# A nanobody against a LarC family protein, swap by swap

A proline near the start of a helix sat at the heart of the site, with side chains from all three nanobody CDRs gathered around it. It belonged to the target, a LarC family nickel insertion protein from Pseudonocardia. Every structure and every effect on binding described here came from computation, with nothing measured at the bench.

Target sequence: MLLAALVDAGADLDVVAEHVGRLGVEPMTLRRTLVERHAIGAVKIDVLAPADAEHRTWKGVRALLDAADLPGPVAALAHDAFARLAAAEGRVHRIDPQDVHFHEVGALDALADVVGVASALHLLELDELHASPVALGSGTSRGSHGLIPVPAPATLEILRAAQAPCYAGPSPREMCTPTGAALLAAAVTTWGQLPRMVPRAIGVGAGSRDLAEVPNVVRLVVGDRA

Starting nanobody: QWQLVESGGGLVQAGGSLRLSCTASGFTFRDRPTGWYRQTAGNEREWVAFILRNGSEVYADSVEGRFTISRDNAKNTVYLQMNSLKPEDTAVYYCAAAAGKSKDGTAGEYWGQGTPVTVSS

Modelled complex:
Amino acid sequence: MLLAALVDAGADLDVVAEHVGRLGVEPMTLRRTLVERHAIGAVKIDVLAPADAEHRTWKGVRALLDAADLPGPVAALAHDAFARLAAAEGRVHRIDPQDVHFHEVGALDALADVVGVASALHLLELDELHASPVALGSGTSRGSHGLIPVPAPATLEILRAAQAPCYAGPSPREMCTPTGAALLAAAVTTWGQLPRMVPRAIGVGAGSRDLAEVPNVVRLVVGDRA
Amino acid sequence: QWQLVESGGGLVQAGGSLRLSCTASGFTFRDRPTGWYRQTAGNEREWVAFILRNGSEVYADSVEGRFTISRDNAKNTVYLQMNSLKPEDTAVYYCAAAAGKSKDGTAGEYWGQGTPVTVSS
Repeated sequence: MLLAALVDAGADLDVVAEHVGRLGVEPMTLRRTLVERHAIGAVKIDVLAPADAEHRTWKGVRALLDAADLPGPVAALAHDAFARLAAAEGRVHRIDPQDVHFHEVGALDALADVVGVASALHLLELDELHASPVALGSGTSRGSHGLIPVPAPATLEILRAAQAPCYAGPSPREMCTPTGAALLAAAVTTWGQLPRMVPRAIGVGAGSRDLAEVPNVVRLVVGDRA
Repeated sequence: QWQLVESGGGLVQAGGSLRLSCTASGFTFRDRPTGWYRQTAGNEREWVAFILRNGSEVYADSVEGRFTISRDNAKNTVYLQMNSLKPEDTAVYYCAAAAGKSKDGTAGEYWGQGTPVTVSS
């Protein structure tokens, strides 16, 4: 969702894909498509890659980021997002963050999403990133071991550590993943309502699921303070 | 017109400390990713430490625990405190900041000219 909104707002997807490719992992293609969510037009970004059997640790991901020769702002933001995710998973499971395996976030998808979003934010040349309180969803979802609470334990721990504001609505389904929370915690400069600004560009990014209750989209407004 | 000026490099013995400074003119460090790269002889530049837009400090694995980055927005200056220096830290250290809105719409970074650091064994 977030990468798609940033691309729709003007981030050059070819440059993003080039940065993702520097990770030197399995070949990945970022496919942009135009979709509708409850009659709202949006961009969707799919990560097309071979099946990924490798379960990478945070230590392993750090090594990939360090070797990738990414622009410093891109590398640093990606590093921070994965470090926040690893710290949260380590706290939830009571293990050393260095030894955390990223089983539940899909290794190639998570690498592409985090590095892709970090690249896209850099390309838009933003001074500030403001986010509204995080809509978490509510209820339960079906995991590999039965029903689990929404939001996921790692999502809550990331938001707690970042002191990020959040709320339970509007869907009885998961609306913020651990990866999404980590990206927001690493990138957001200010939490709150839309600042006084003059909009210049709007991006709408769609998630993989079309939720019956609400449009599953992220809306991004790029502009200048008023 | 913008400029980044690094200072504080030099020769130091292993185990020693140095403090690098970088002052910007023509733009401000506030609210942009700002930090340090280094380049060892015969290698590509590598990132060392950055302060993100939200103030988070991020370090490469090779320097974490030994280096501390800080920023003084009033002086428009970023610092790199380098402790427990090793011969492997010998490099030219470059200050950098993410470019804001560029006139031609391309993303980039502002770069300094570099300050050499030599750590003798």

With each chain numbered sequentially rather than by an antibody scheme, that proline was target P73. Binder P33, F50 and E109 surrounded it, while W47, L52 and V58 covered the helix farther along. Each candidate was made from, and compared with, the best design so far, the incumbent.

## 1. T106D

The CDR3 swap T106D was expected to help, and the candidate became the incumbent. The threonine had only grazed target E125, and the aspartate found no lasting partner. Elsewhere, the backbone of binder D61 gained a hydrogen bond to target D66, but nothing at the swapped position explained the improvement.

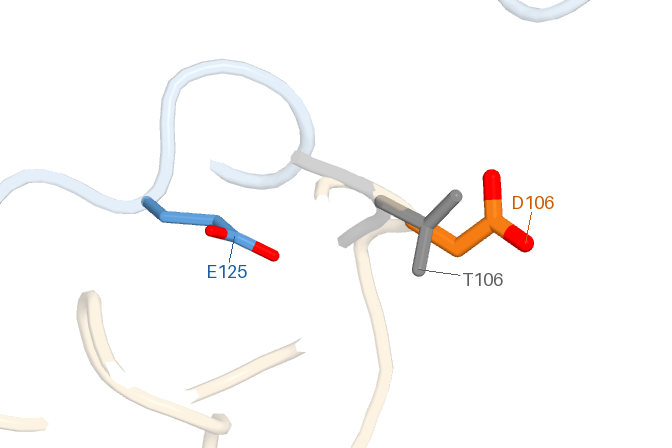
T106D, with the old side chain in gray, the new one in orange and target E125 in blue. Each close-up shows one of several predicted models, with close polar atoms joined by dashes; only those that persist from model to model count as bonds in the text.

## 2. R32G and F50Y

Combining R32G in CDR1 with F50Y in CDR2 was expected to reduce affinity, so neither was kept. Glycine gave up the arginine's faint contact with target D127, while tyrosine lay against target G72, P73 and A76 just as phenylalanine had. A hydroxyl may have suited that nonpolar patch poorly, or glycine may have loosened CDR1, but the effects could not be separated.

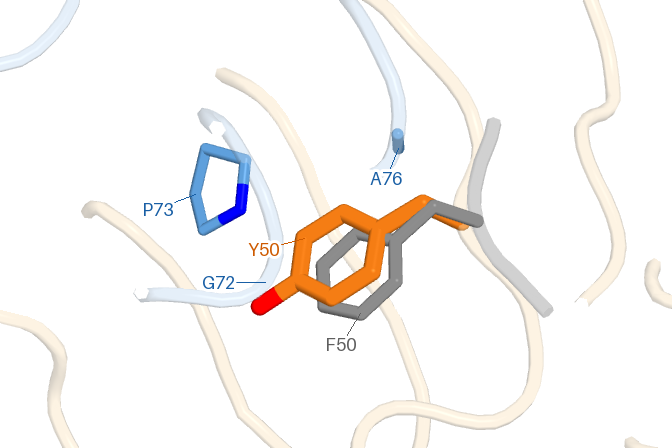
F50Y beside target G72, P73 and A76.

## 3. G105P and A107G

With G105P and A107G in CDR3, the nanobody was more likely to bind, by the model, and both swaps were carried forward. G105 had made no stable contact, whereas proline rested on target V15 and E18 and accepted a backbone hydrogen bond from H19. A107 had merely brushed target H122, to which the glycine backbone now hydrogen-bonded. Between them, binder D106 gained a salt bridge to target R22, although the bond from binder D61 to target D66 was lost.

Proline restricts a backbone and glycine frees it, so together they plausibly let the loop settle against the target's helices. Neither could claim the credit alone.

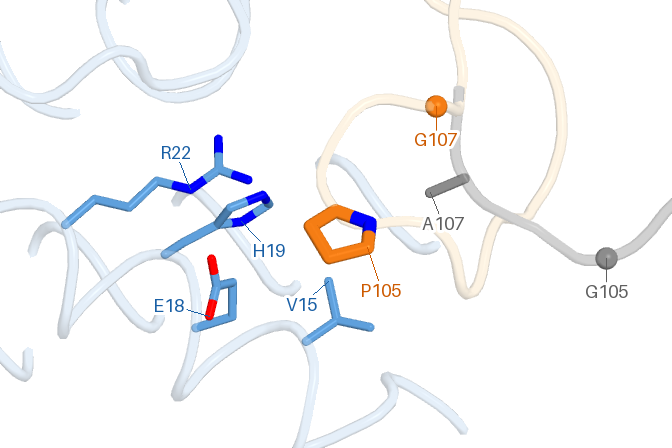
G105P and A107G near target V15, E18, H19 and R22, with the old binder laid onto the new pose.

## 4. F50L

F50L in CDR2 was expected to hurt badly and was dropped. The phenylalanine had covered target G72, P73 and A76, and with leucine the nanobody could not be placed reliably. Such small residues leave a shallow surface, which a broad, flat ring probably covered better than a branched side chain could.

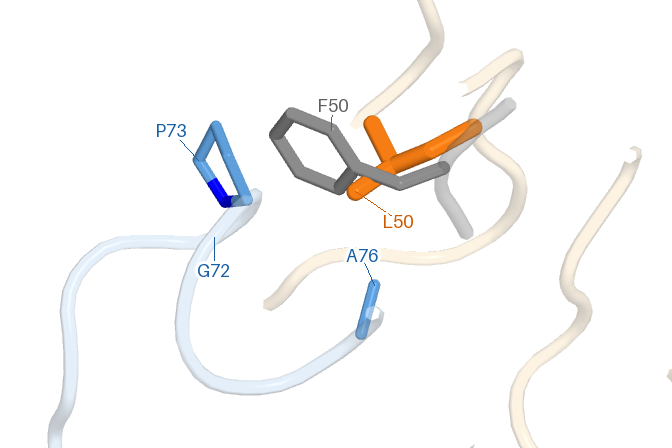
F50L alongside target G72, P73 and A76.

## 5. E109V

The model made the CDR3 swap E109V far less likely to bind, and the incumbent stood. Valine leaned on target P73 as glutamate had, and binder D106 came near the like charge of target D69. Those small changes did not account for so large a loss, though merely touching P73 was evidently not enough.

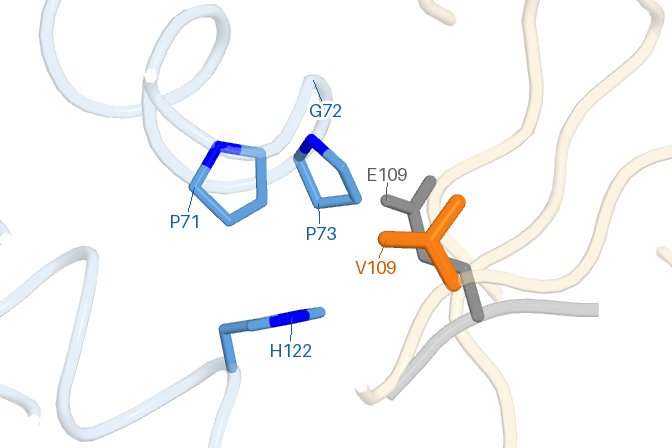
E109V with target P71, G72, P73 and H122.

## 6. P105L

P105L, also in CDR3, was expected to reduce affinity sharply, so the proline stayed. Leucine still lay against target V15 and E18, but the backbone hydrogen bond to H19 disappeared. This suggested that proline supplied more than nonpolar surface, perhaps holding its carbonyl toward the histidine.

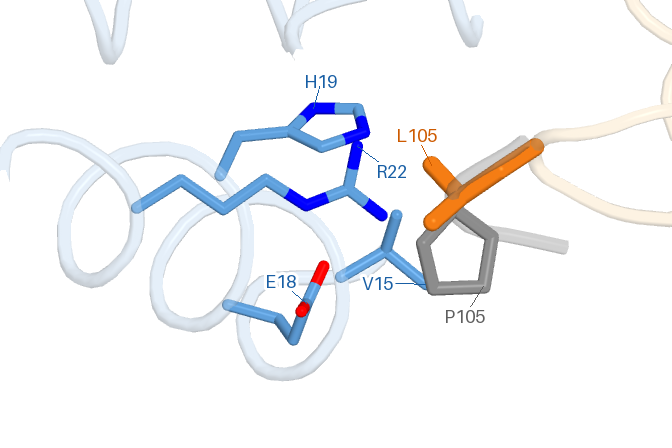
P105L beside target V15, E18, H19 and R22.

## 7. R53Y

A steep fall in affinity was expected from R53Y in CDR2, which was set aside. Arginine had both touched target L126 and hydrogen-bonded to its backbone. Tyrosine contacted L126 and D127 but made no such bond. With target D127 and E128 nearby, losing the positive charge probably mattered too, and relief of the like-charge approach between binder D31 and target E128 did not compensate.

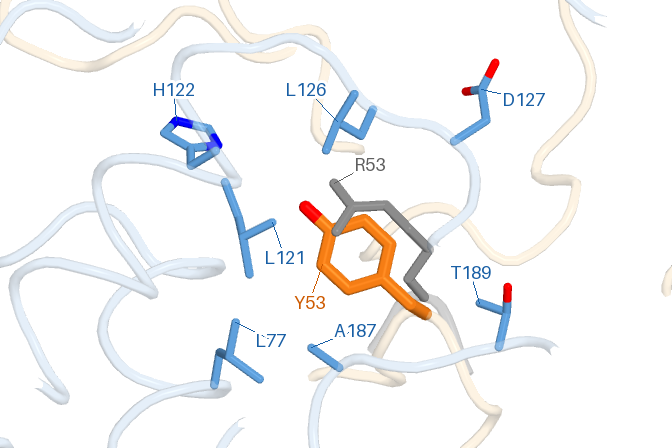
R53Y among target residues including L126, D127, A187 and T189.

## 8. S56K and P105G

Together, S56K in CDR2 and P105G in CDR3 were expected to hurt, leaving the incumbent in place. The serine's hydrogen bond to target R84 gave way to lysine resting on D80, and glycine lost the proline's hold on target V15, E18 and H19. Binder N54 also lost its bond to the target A185 backbone, and binder E64 its salt bridge to target R62. Either swap could have been responsible.

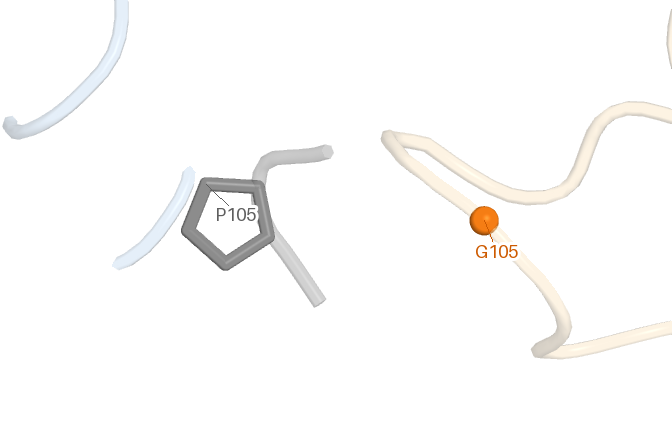
P105G, with the old binder laid onto the new pose and no target residue near enough to draw.

## 9. K101W and E109M

The candidate carrying K101W and E109M in CDR3 was much less likely to bind, by the model, and went no further. K101 had skimmed target G10, L123, L124 and E125, while E109 had sat against P73. No dependable complex emerged after the swaps. Both replaced a charge with a hydrophobic group, but there were no new contacts to show which did the damage.

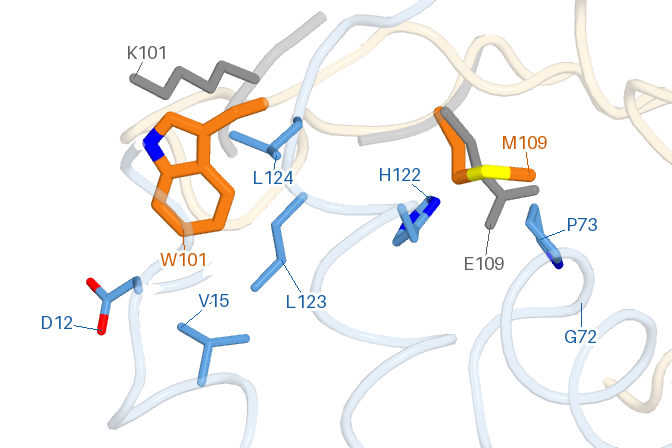
K101W and E109M laid onto the earlier design's pose, near target residues including P73, H122, L123 and L124.

## 10. N54F

N54F in CDR2 was expected to reduce affinity greatly and was rejected. Asparagine had hydrogen-bonded to the backbone of target A185 and A186, at a helix end, and nestled against T189. The phenylalanine version had no convincing binding geometry, probably because the ring was too bulky for so close an approach to the target's main chain.

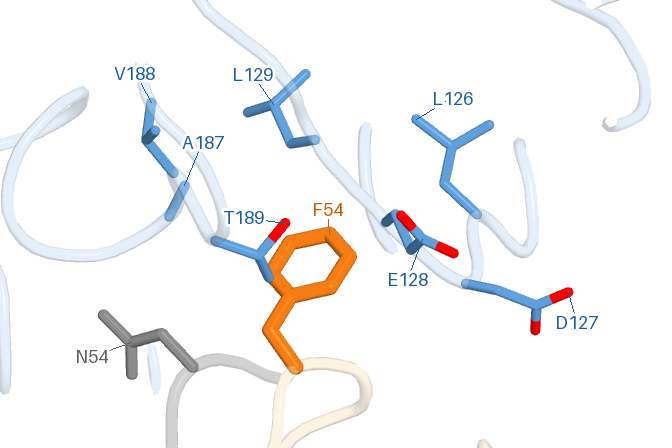
N54F near target L126 through L129 and A187 through T189.

## 11. L52E and P105E

Introducing L52E in CDR2 and P105E in CDR3 made binding far less likely, by the model, and both were discarded. L52 had lain across target A76, L77 and D80, and P105 against V15 and E18. The new complex was too uncertain to read. Each swap brought a carboxylate to a partly nonpolar patch that already held an acid, so either could have been costly.

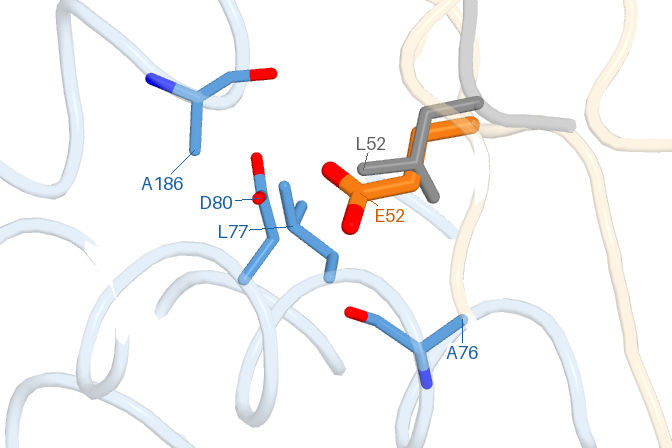
L52E laid onto the earlier design's pose, with target A76, L77, D80 and A186.

## 12. E109L

The CDR3 swap E109L was expected to hurt severely, and glutamate was retained. Leucine kept the contact with target P73, and binder E44 no longer sat near the like charge of target D69, so the contacts offered no explanation. Since valine had fared similarly, the glutamate's charge or polarity seemed to matter.

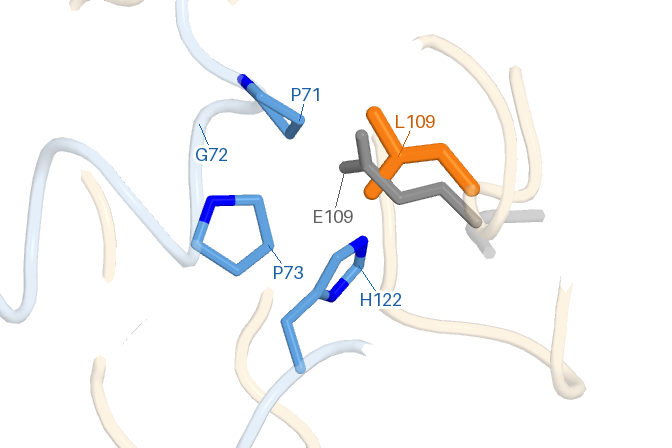
E109L with target P71, G72, P73 and H122.

## 13. P33L and G100A

For P33L in CDR1 with G100A in CDR3, the expectation was a large loss of affinity, and the incumbent remained. Binder P33 had sat against target P73, while G100 had scarcely reached target E125. The candidate gave no trustworthy arrangement. Both swaps added bulk and altered backbone preferences, so either loop might have been disturbed.

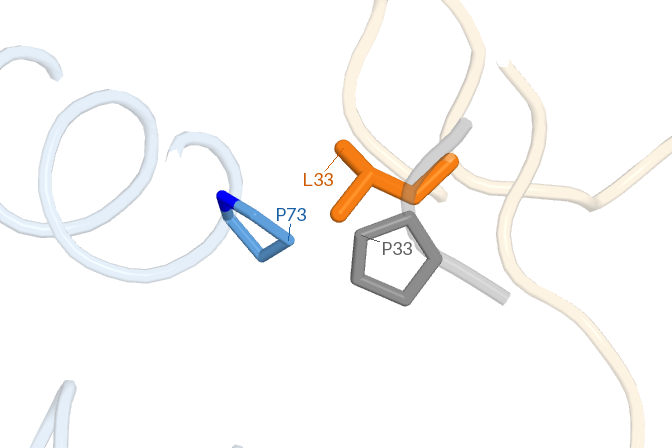
P33L beside target P73.

## 14. V58F

V58F in CDR2 left the nanobody much less likely to bind, by the model, and was not kept. Valine had fitted against target A76, H79 and D80, whereas phenylalanine yielded no credible placement. There was probably too little room for a ring where the nanobody lay against the helix.

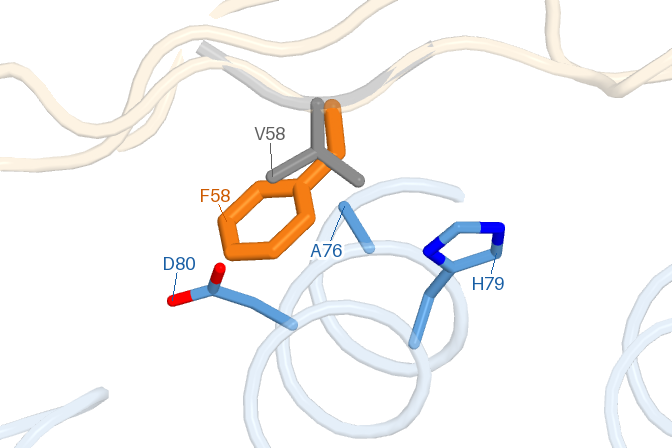
V58F laid onto the earlier design's pose, with target A76, H79 and D80.

## 15. D31G

D31G in CDR1 was expected to enhance affinity, and this candidate took over as incumbent. The aspartate had pressed against target D127, close to the negative charge of E128, while glycine only brushed L126 and D127. Binder R53 gained contact with target E128. Removing an acid from beside this acidic loop plausibly eased repulsion, and the gain came even though binder D106 drew near target D69.

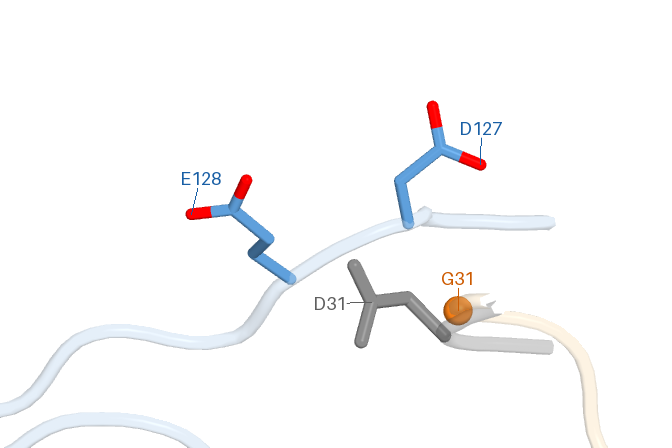
D31G next to target D127 and E128.

## 16. N54T

The CDR2 swap N54T was expected to leave affinity about unchanged and was not adopted. Threonine traded the hydrogen bonds to the target A185 and A186 backbone for contact with A187. The backbones of binder Y59 and D61 gained bonds to target R62 and D66, respectively, while binder R53 lost contact with target E128 and T189. Gains and losses may have cancelled. Set beside N54F, this suggested that compact size mattered more here than the asparagine's particular bonds.

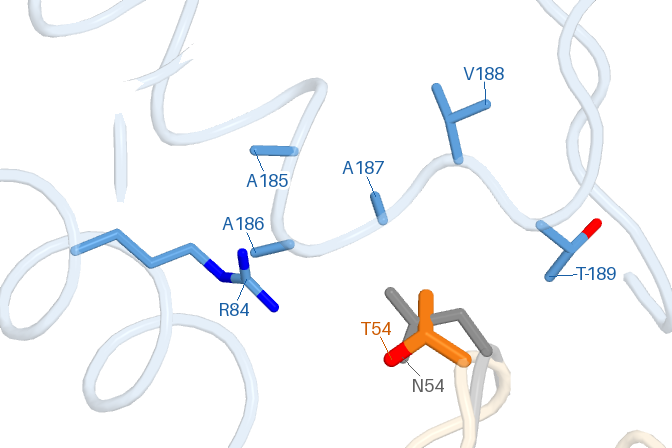
N54T with target R84 and A185 through T189.

## 17. A98K

With A98K in CDR3, binding was about as likely as before, by the model, so the incumbent held. Alanine had hardly reached target P73. Lysine lay along target H122 and hydrogen-bonded to the backbone of H122 and L124, and binder S102 gained a main-chain bond with target L123. The cost of desolvating and ordering a lysine may have offset these additions.

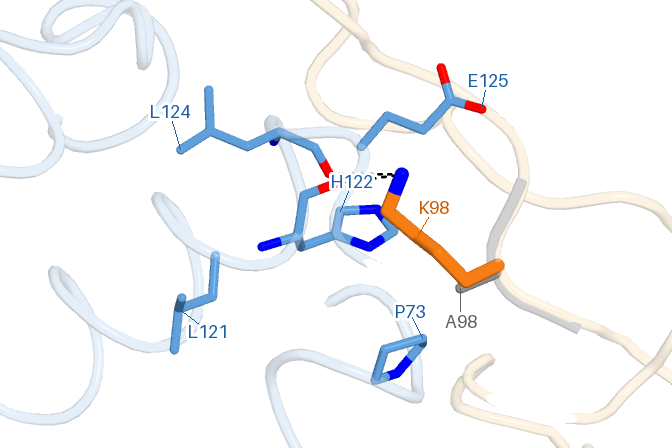
A98K among target P73, L121, H122, L124 and E125.

## The final design and what the target wanted

Candidate 15 was the best overall, carrying D31G, G105P, T106D and A107G. By the model, it was far more likely to bind than the starting nanobody, and its interface was predicted with confidence.

Final sequence: QWQLVESGGGLVQAGGSLRLSCTASGFTFRGRPTGWYRQTAGNEREWVAFILRNGSEVYADSVEGRFTISRDNAKNTVYLQMNSLKPEDTAVYYCAAAAGKSKDPDGGEYWGQGTPVTVSS

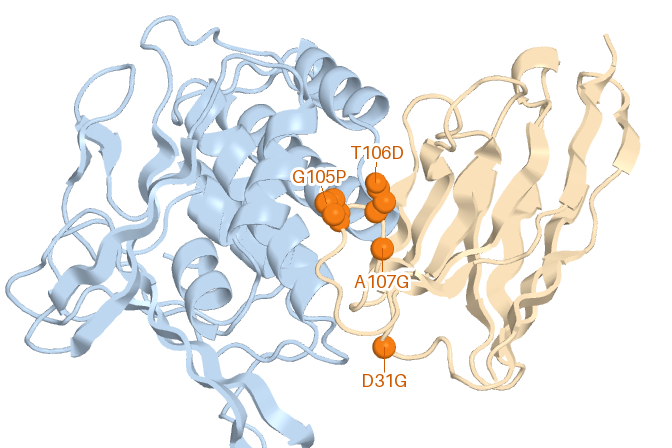
The whole final complex, with the target in pale blue, the binder in pale orange and side chains that differ from the start as orange spheres.

The predictions favored a closely fitted, largely nonpolar surface over target G72 to D80, with phenylalanine at binder position 50 and a compact valine at 58. P33 and L52 belonged to that surface too, though they were changed only in paired swaps, and the framework contacts from Y37, W47 and D61 went untested. At binder position 109, glutamate was strongly preferred to valine or leucine.

Around that core, the predictions favored arginine at binder position 53 and glycine over aspartate at 31, both facing the target's acidic D127 and E128, along with a small polar residue at 54. In CDR3 they favored P105, D106 and G107 as a unit, engaging target V15, E18, H19, R22 and H122. They argued against aromatic bulk at binder positions 53, 54 and 58, against leucine in place of the rings at 50 and 105, and against an acid facing the target's D127 and E128.